# Fitting a minibinder to a bacterial tRNA-binding protein

A phenylalanine near the N-terminus of this bacterial tRNA-binding protein sits against two helices of a 77-residue minibinder. The site continues across largely hydrophobic strands to a serine, a glutamine and lysine-bearing loops.

Target sequence: MESDKSTNFFELDIRVGKIIKAEIFEEAKKPAYKLTIDFGDLIGTKKTSAQITNYKLDELQEKPCIAVINLGNKQIGPFMSECLVLGSIAENGDVLLLQPSNKAELGDKVS

Starting binder: SRERAIREIVEAARAIPGISEENLRLLEQLIREGKISVRAGRNAVAYARYRLDYQGDPMSADFAFMANLAFYYVASQ

Predicted structure:
């Protein structure tokens, strides 16, 4: 009998990406950015949003990130979110983007 | 004690609206088996709360919780 719940947990598709566009999410209730993330030629780009205004917009250009890409799409107000960027929470409440190894390539699978 | 830390982390996760029993058990199991650290568990709980506070969606918080647990599990290889 198949009882292994690992399909959800181990089915998560976590990839190395790079933020190629960040802009103010004007419709958000709290300060947030909309992000366009490049995952390489095979996967392409996906959009998401995050409350990471502790970063300046220019700091986010070309910044590596880690994101889950197999969530399907989710509407957040007028914005369609297509992936989930991952972070940790600093003591002061800031979201700190998780960073891949400096040797990682766009689209690398985290596994 | 380690047992007390684990109970506190699990109860913190349980207090977040929408966190599934399946993912609470996963959190506890991963820490007890040494597959993720106590610190990683706390980080996953904090990120789930952040997602709930940001989006107000309990399902999104539970999913962010599971995603962070998966990342920390893989990273601990």
């Amino acid at each position: 009998m198949e009882s292994d719940k690992s399909t959800n947990f181990f089915e998560l598709d976590i990839r190395v990406g790079k933020i190629i566009k960040a802009e103010i999410f004007e419709e958000a209730k709290k300060p947030a950015y909309k992000l366009t993330i490049d995952f390489g030629d095979l996967i392409g780009t996906k959009k998401t949003s995050a409350q990471i205004t502790n970063y300046k917009l220019d700091e986010l250009q070309e910044k590596p990130c880690i994101a889950v890409i197999n969530l399907g799409n989710k509407q957040i107000g007028p914005f369609m979110s297509e992936c989930l960027v991952l972070g940790s929470i600093a003591e002061n409440g800031d979201v700190l983007l998780l960073q891949p190894s400096n040797k990682a390539e766009l689209g690398d699978k985290v596994s | 004690s380690r047992e007390r830390a684990i109970r506190e982390i699990v109860e913190a996760a349980r207090a977040i609206p929408g966190i599934s029993e399946e993912n609470l058990r996963l959190l506890e199991q991963l820490i007890r088996e040494g597959k993720i650290s106590v610190r990683a568990g706390r980080n996953a709980v904090a990120y789930a709360r952040y997602r709930l506070d940001y989006q107000g969606d309990p399902m999104s918080a539970d999913f962010a919780f599971m995603a962070n647990l998966a990342f920390y599990y893989v990273a601990s290889q």

All structures and changes in binding here are predictions rather than measurements. Each round makes one replacement in the running best, which changes only where stated.

## M66Y

Binder M66, in helix 4, rests against target N8, F9 and L12. What does tyrosine do here?

It is predicted to weaken binding. No reliable bound arrangement emerges, so crowding by the rigid ring is only a guess.

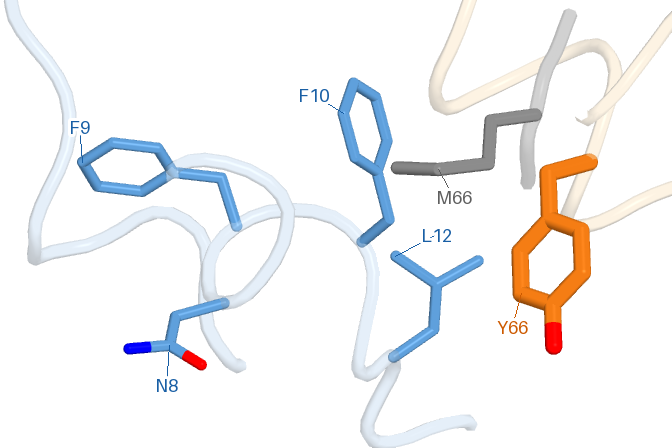
M66Y is shown with the old side chain gray, the new one orange, and target N8, F9, F10 and L12 blue. These views use one predicted model apiece and draw its polar contacts as dashes; the description keeps to bonds found in a majority of the models.

## Q55D

Binder Q55, in helix 3, only grazes target K74 and I76. How does aspartate compare?

Predicted affinity is higher, and Q55D joins the running best. D55 makes no lasting target contact at this stage, though its negative charge may suit nearby K74.

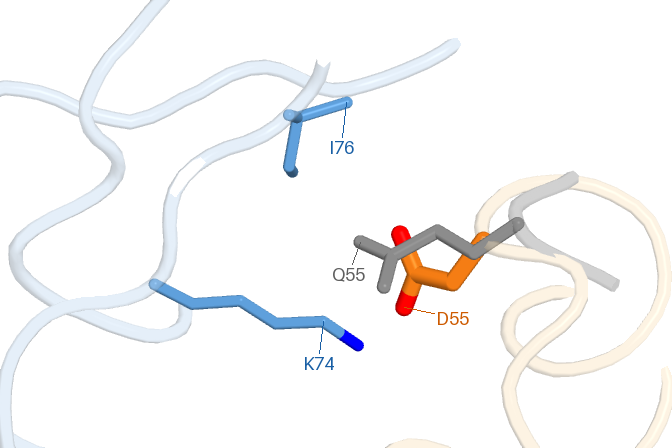
Q55D appears with target K74 and I76.

## F63W

Binder F63, in helix 4, leans on target L71. Does tryptophan make a difference?

The replacement is predicted to be roughly neutral. W63 also meets L71, suggesting that the larger ring fits but adds little.

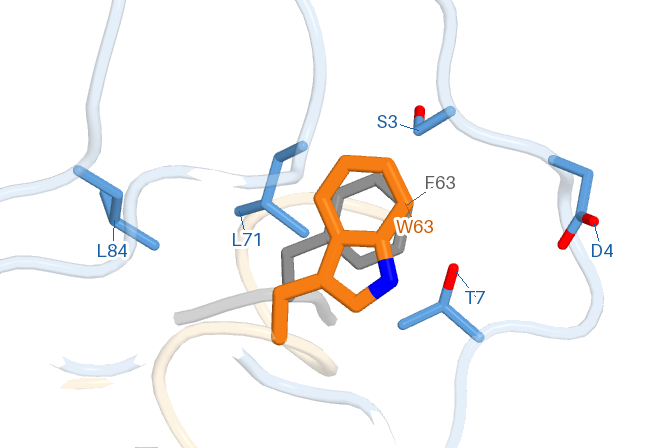
F63W is drawn near target L71 and L84.

## Y54L

Binder Y54, in helix 3, touches target A32, S49, A50 and Q51, hydrogen-bonding to S49. How does leucine fare?

It scores far below the running best. L54 reaches only Q51, probably because it lacks both the broad ring and the hydroxyl.

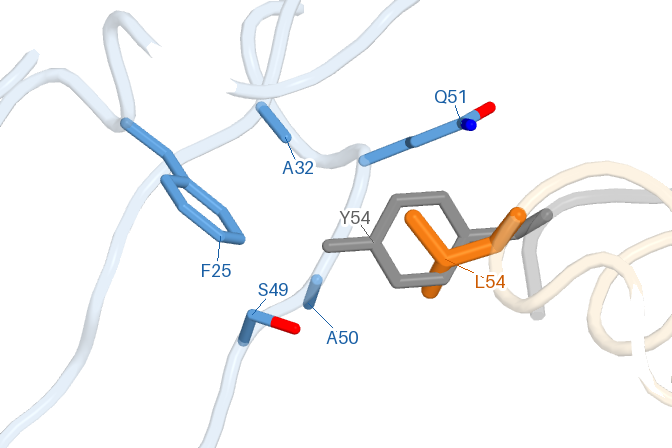
Y54L is shown with target A32, S49, A50 and Q51.

## F71I

Binder F71, in helix 4, lies against target I66 and L98. What follows from isoleucine?

Predicted affinity is lower. I71 keeps L98 and meets target I14 and L86, but loses I66. A branched chain may fill this hydrophobic patch less well than a ring.

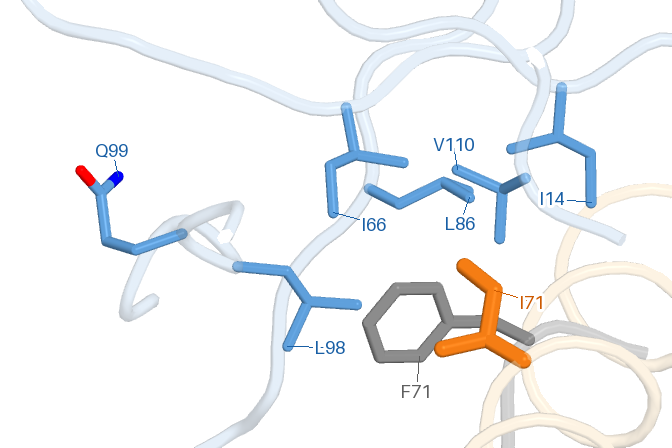
F71I appears among target I14, I66, L86 and L98.

## A67V

Binder A67, in helix 4, contacts target L86. What happens with valine?

The replacement is predicted to be strongly deleterious. The binder cannot be placed reliably, perhaps because the extra methyl groups have no room.

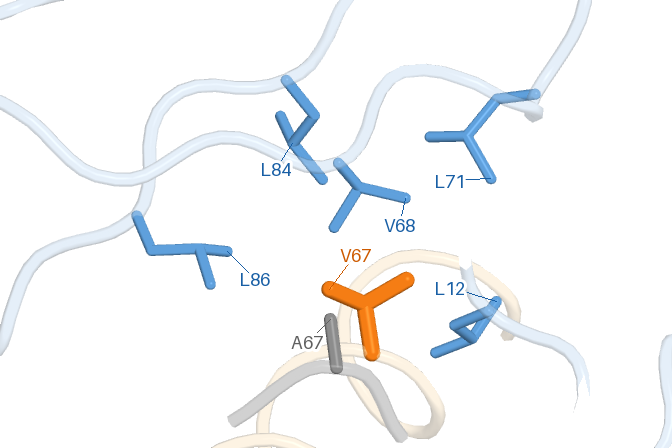
A67V is drawn with target L12, V68, L84 and L86.

## L26V

Binder L26, in helix 2, touches target F9. Does shortening it to valine matter?

The variant scores about level with the running best. V26 still reaches F9, which may suffice, although binder R51 loses target L84.

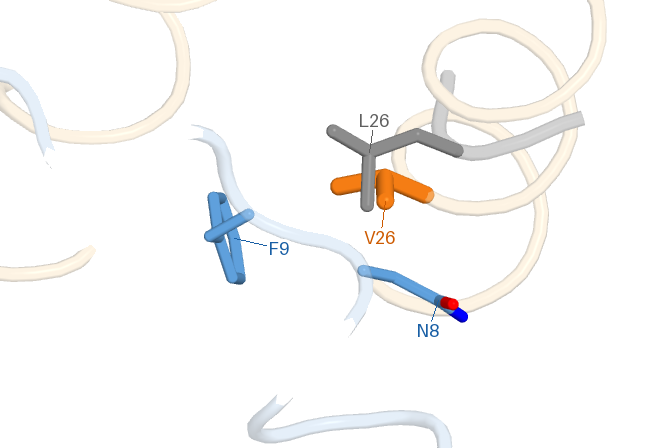
L26V is shown beside target N8 and F9.

## R51W

Binder R51, in helix 3, lies along target L84. How does tryptophan do?

Predicted affinity is much lower. W51 keeps L84, while binder L30 gains target F9 and binder N43 hydrogen-bonds to the target's I89 backbone. These contacts do not explain the drop.

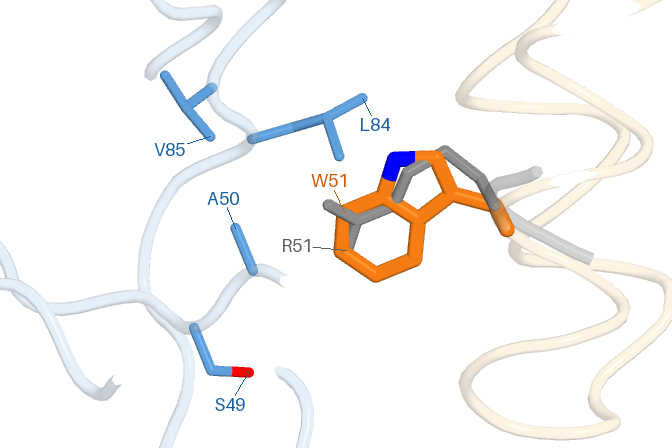
R51W appears with target S49, A50, L84 and V85.

## F71L

What if leucine takes the place of binder F71 against target I66 and L98?

This is predicted to weaken binding greatly, and no dependable complex emerges. Together with the isoleucine result, it suggests that the ring's shape matters beyond hydrophobicity alone.

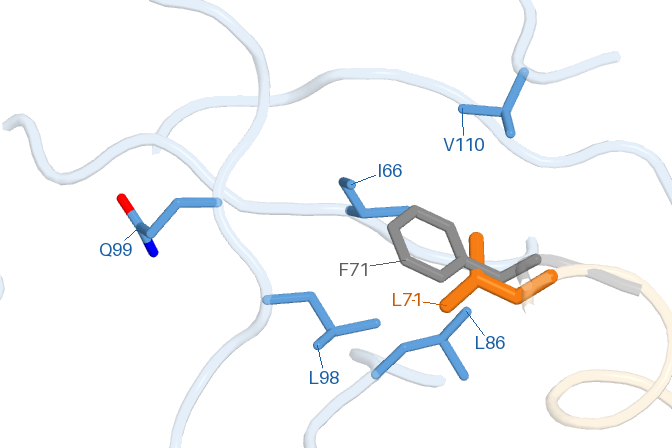
F71L is drawn among target I66, L86, L98 and V110.

## Y47F

Binder Y47, in helix 3, covers target L86 and G87 and hydrogen-bonds to the V85 backbone. What comes of removing its hydroxyl?

Predicted affinity is much higher, and Y47F is carried forward. F47 gives up the hydrogen bond, keeps L86 and G87, and adds L84. Burying the hydroxyl may have cost more in lost hydration than its bond repaid.

Elsewhere, binder D53 forms a salt bridge with target K30, and binder L30 and F63 gain target F9 and V68, respectively. Binder Y54, D57 and A67 lose target A50, K74 and L86, respectively.

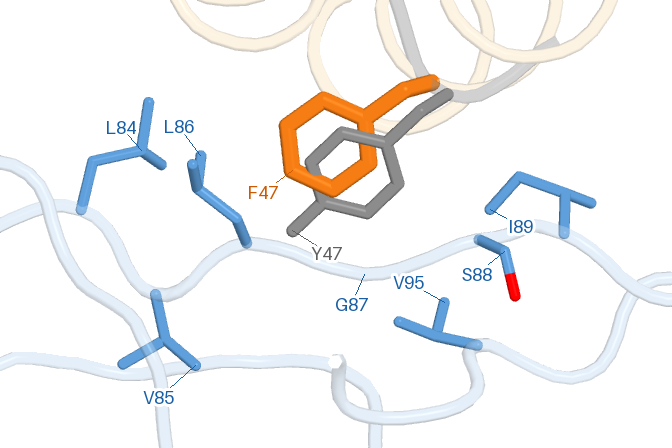
Y47F is shown with target L84, V85, L86 and G87.

## R51W alongside F47

Binder R51 now hydrogen-bonds to the target's S49 backbone as well as touching L84. How does tryptophan fare in this setting?

Again it scores far below the running best. W51 keeps L84 without the hydrogen bond, and binder F63 loses target L12, V68 and L84. In both settings, a slender, flexible side chain may fit better than a bulky ring.

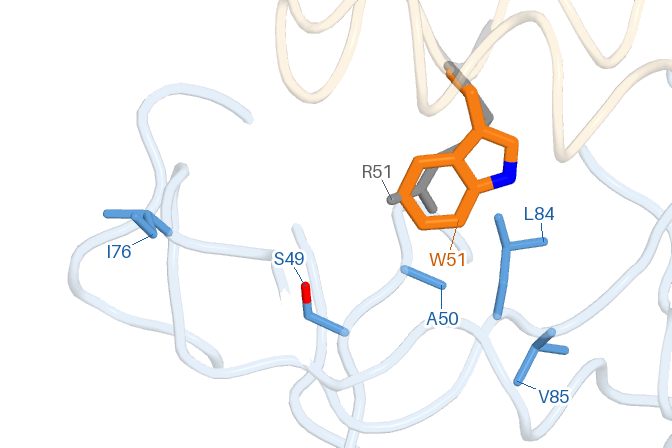
R51W appears near target S49, I76 and L84.

## A46T

Binder A46, in helix 3, sits against target I89. What is the effect of threonine?

It is predicted to be highly deleterious. No trustworthy placement results; a branched, polar side chain plausibly crowds a close hydrophobic contact.

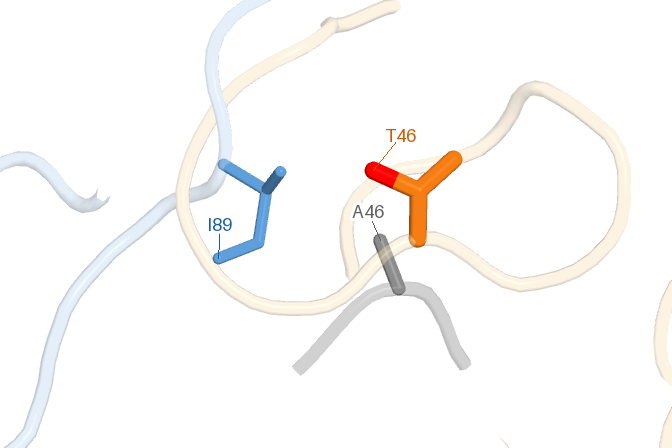
A46T is overlaid on the earlier design's pose beside target I89.

## L30V

Binder L30, in helix 2, meets target F9. How does valine compare?

Predicted affinity is lower. V30 seems too short to stay in contact with the target, and new contacts from binder L69 to F9 and binder Y73 to target F10 apparently do not compensate.

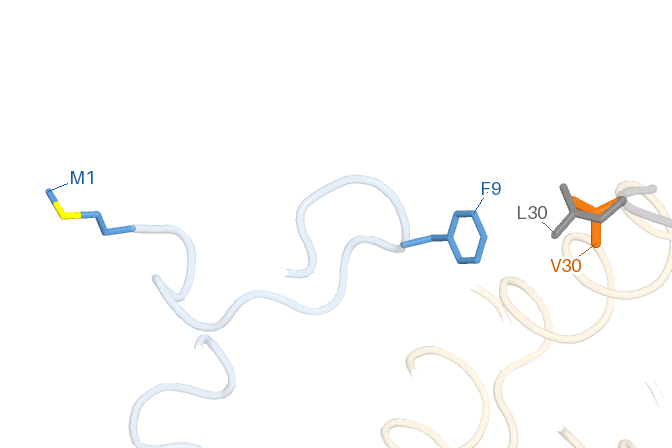
L30V is drawn with target M1 and F9.

## A12E

Binder A12, in helix 1, has no persistent contact with the target. What does glutamate change?

The effect is predicted to be about neutral, presumably because E12 also stays clear of the interface.

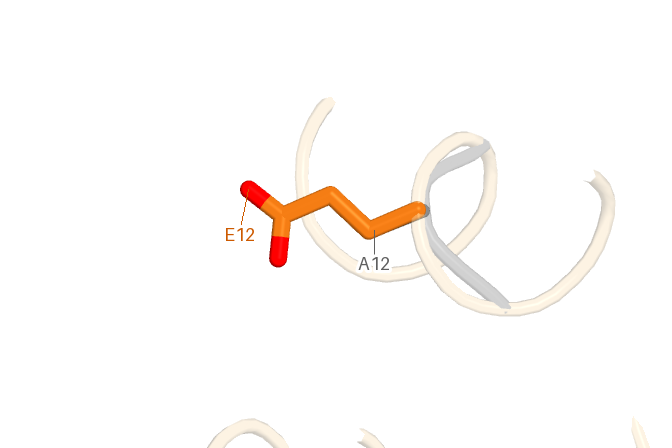
A12E is shown with no target residue close enough to draw.

## N68M

Binder N68, in helix 4, just brushes target L86 and G87. What happens with methionine?

It is predicted to strengthen binding and enters the running best. M68 settles against L86, while binder F47 gains target I89 and binder F63 gains target I76. A flexible nonpolar chain likely suits this leucine better than an amide does.

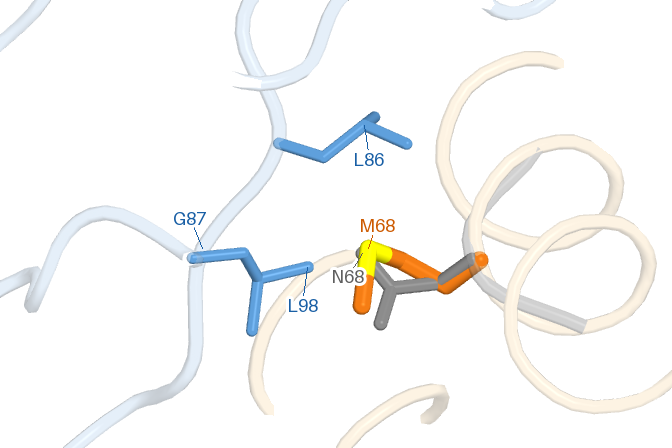
N68M appears with target L86, G87 and L98.

## Y54W

Binder Y54 now touches target A32, S49, Q51 and P78, still hydrogen-bonding to S49. How does a larger ring do?

Tryptophan scores below the running best. W54 keeps A32 and Q51 and adds target F25 and A28, but loses S49 and P78. Binder F47 also loses target I89, and binder R51 its bond to S49. The extra surface seemingly cannot replace tyrosine's fit.

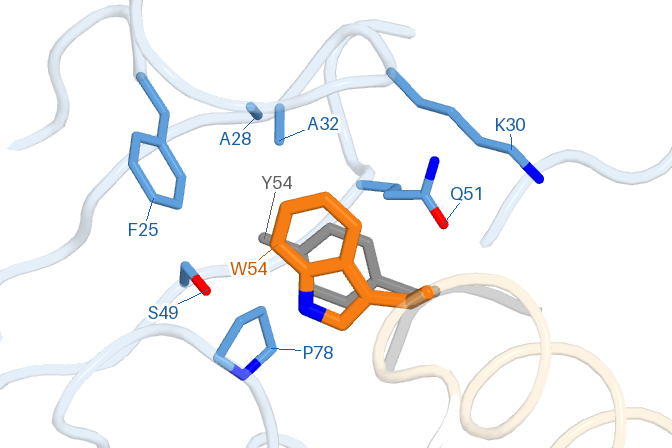
Y54W is drawn among target F25, A28, A32, S49 and Q51.

## Y50V

Binder Y50, in helix 3, spans target Q51, I89 and V95 and hydrogen-bonds to the Q51 backbone. What does valine do?

The replacement is predicted to be deleterious. V50 retains only I89, probably for lack of reach. Binder N43 and R51 also lose their bonds to the target backbone at G87 and S49.

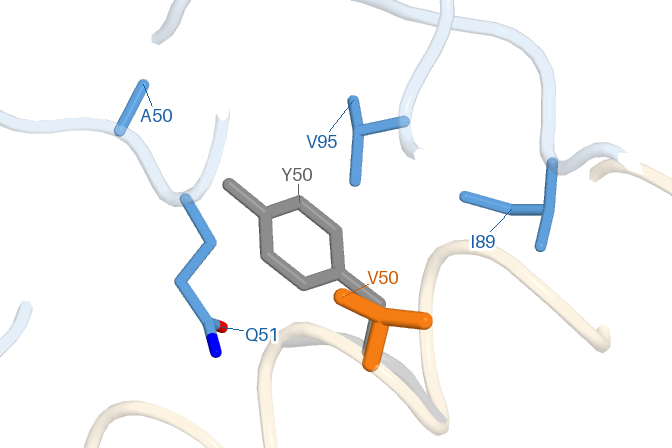
Y50V is shown with target Q51, I89 and V95.

## Y54D

What if aspartate replaces binder Y54, which bonds to target S49 and also touches A32, Q51 and P78?

Predicted affinity is lower. D54 contacts only Q51, with a hydrogen bond. Binder D55 and D57 gain salt bridges to target K74, and binder S60 hydrogen-bonds to it, but binder R51 loses its S49 bond and binder F63 loses target I76. The polar gains apparently cannot offset the missing ring.

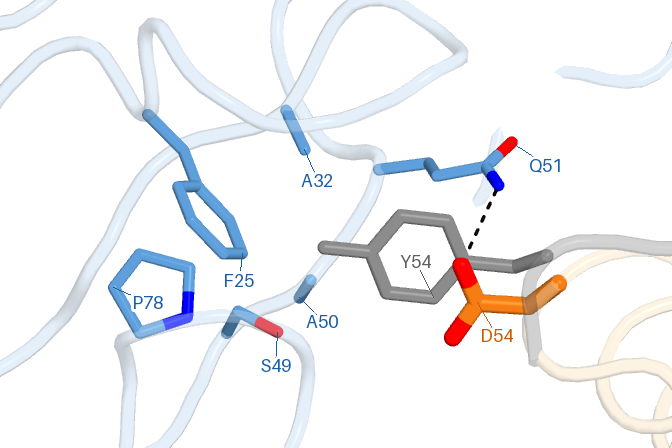
Y54D appears with target A32, S49, Q51 and P78.

## What this target wants from a binder

The best design overall is Y47F + Q55D + N68M, with predicted affinity far higher than the start's.

Its sequence: SRERAIREIVEAARAIPGISEENLRLLEQLIREGKISVRAGRNAVAFARYRLDYDGDPMSADFAFMAMLAFYYVASQ

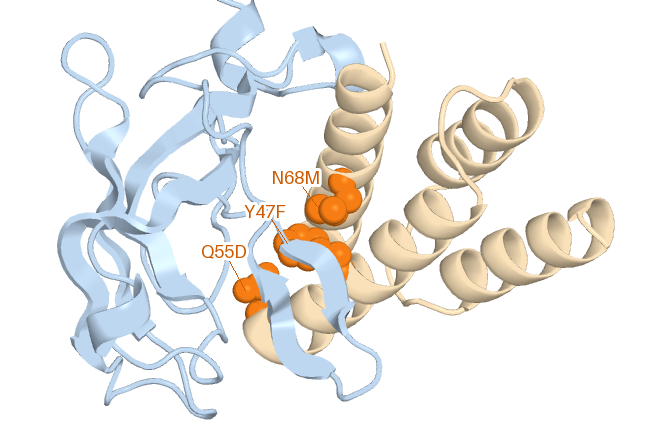
The final complex shows the target in pale blue and the binder in pale orange, with the Y47F + Q55D + N68M side chains as orange spheres.

On binder helix 3, the predictions favor phenylalanine at 47 over the target's L84 to I89 stretch, tyrosines at 50 and 54 that combine packing with hydrogen bonds to target Q51 and S49, and arginine at 51. Acidic residues suit the neighboring loops: binder D53 pairs with target K30, and in the final complex binder D55 hydrogen-bonds to the target's G77 backbone.

On helices 4 and 2, they favor nonpolar side chains: methionine at 68 against target L86, phenylalanine at 71 against target I66 and L98, and binder M66 and L30 around target F9. Binder positions 12, 26 and 63 tolerate the replacements tried.

The predictions argue against branched residues in place of binder A46 and A67, bulky rings at 51 and 66, a shorter chain at 30, and giving up the tyrosines at 50 and 54 or the phenylalanine at 71.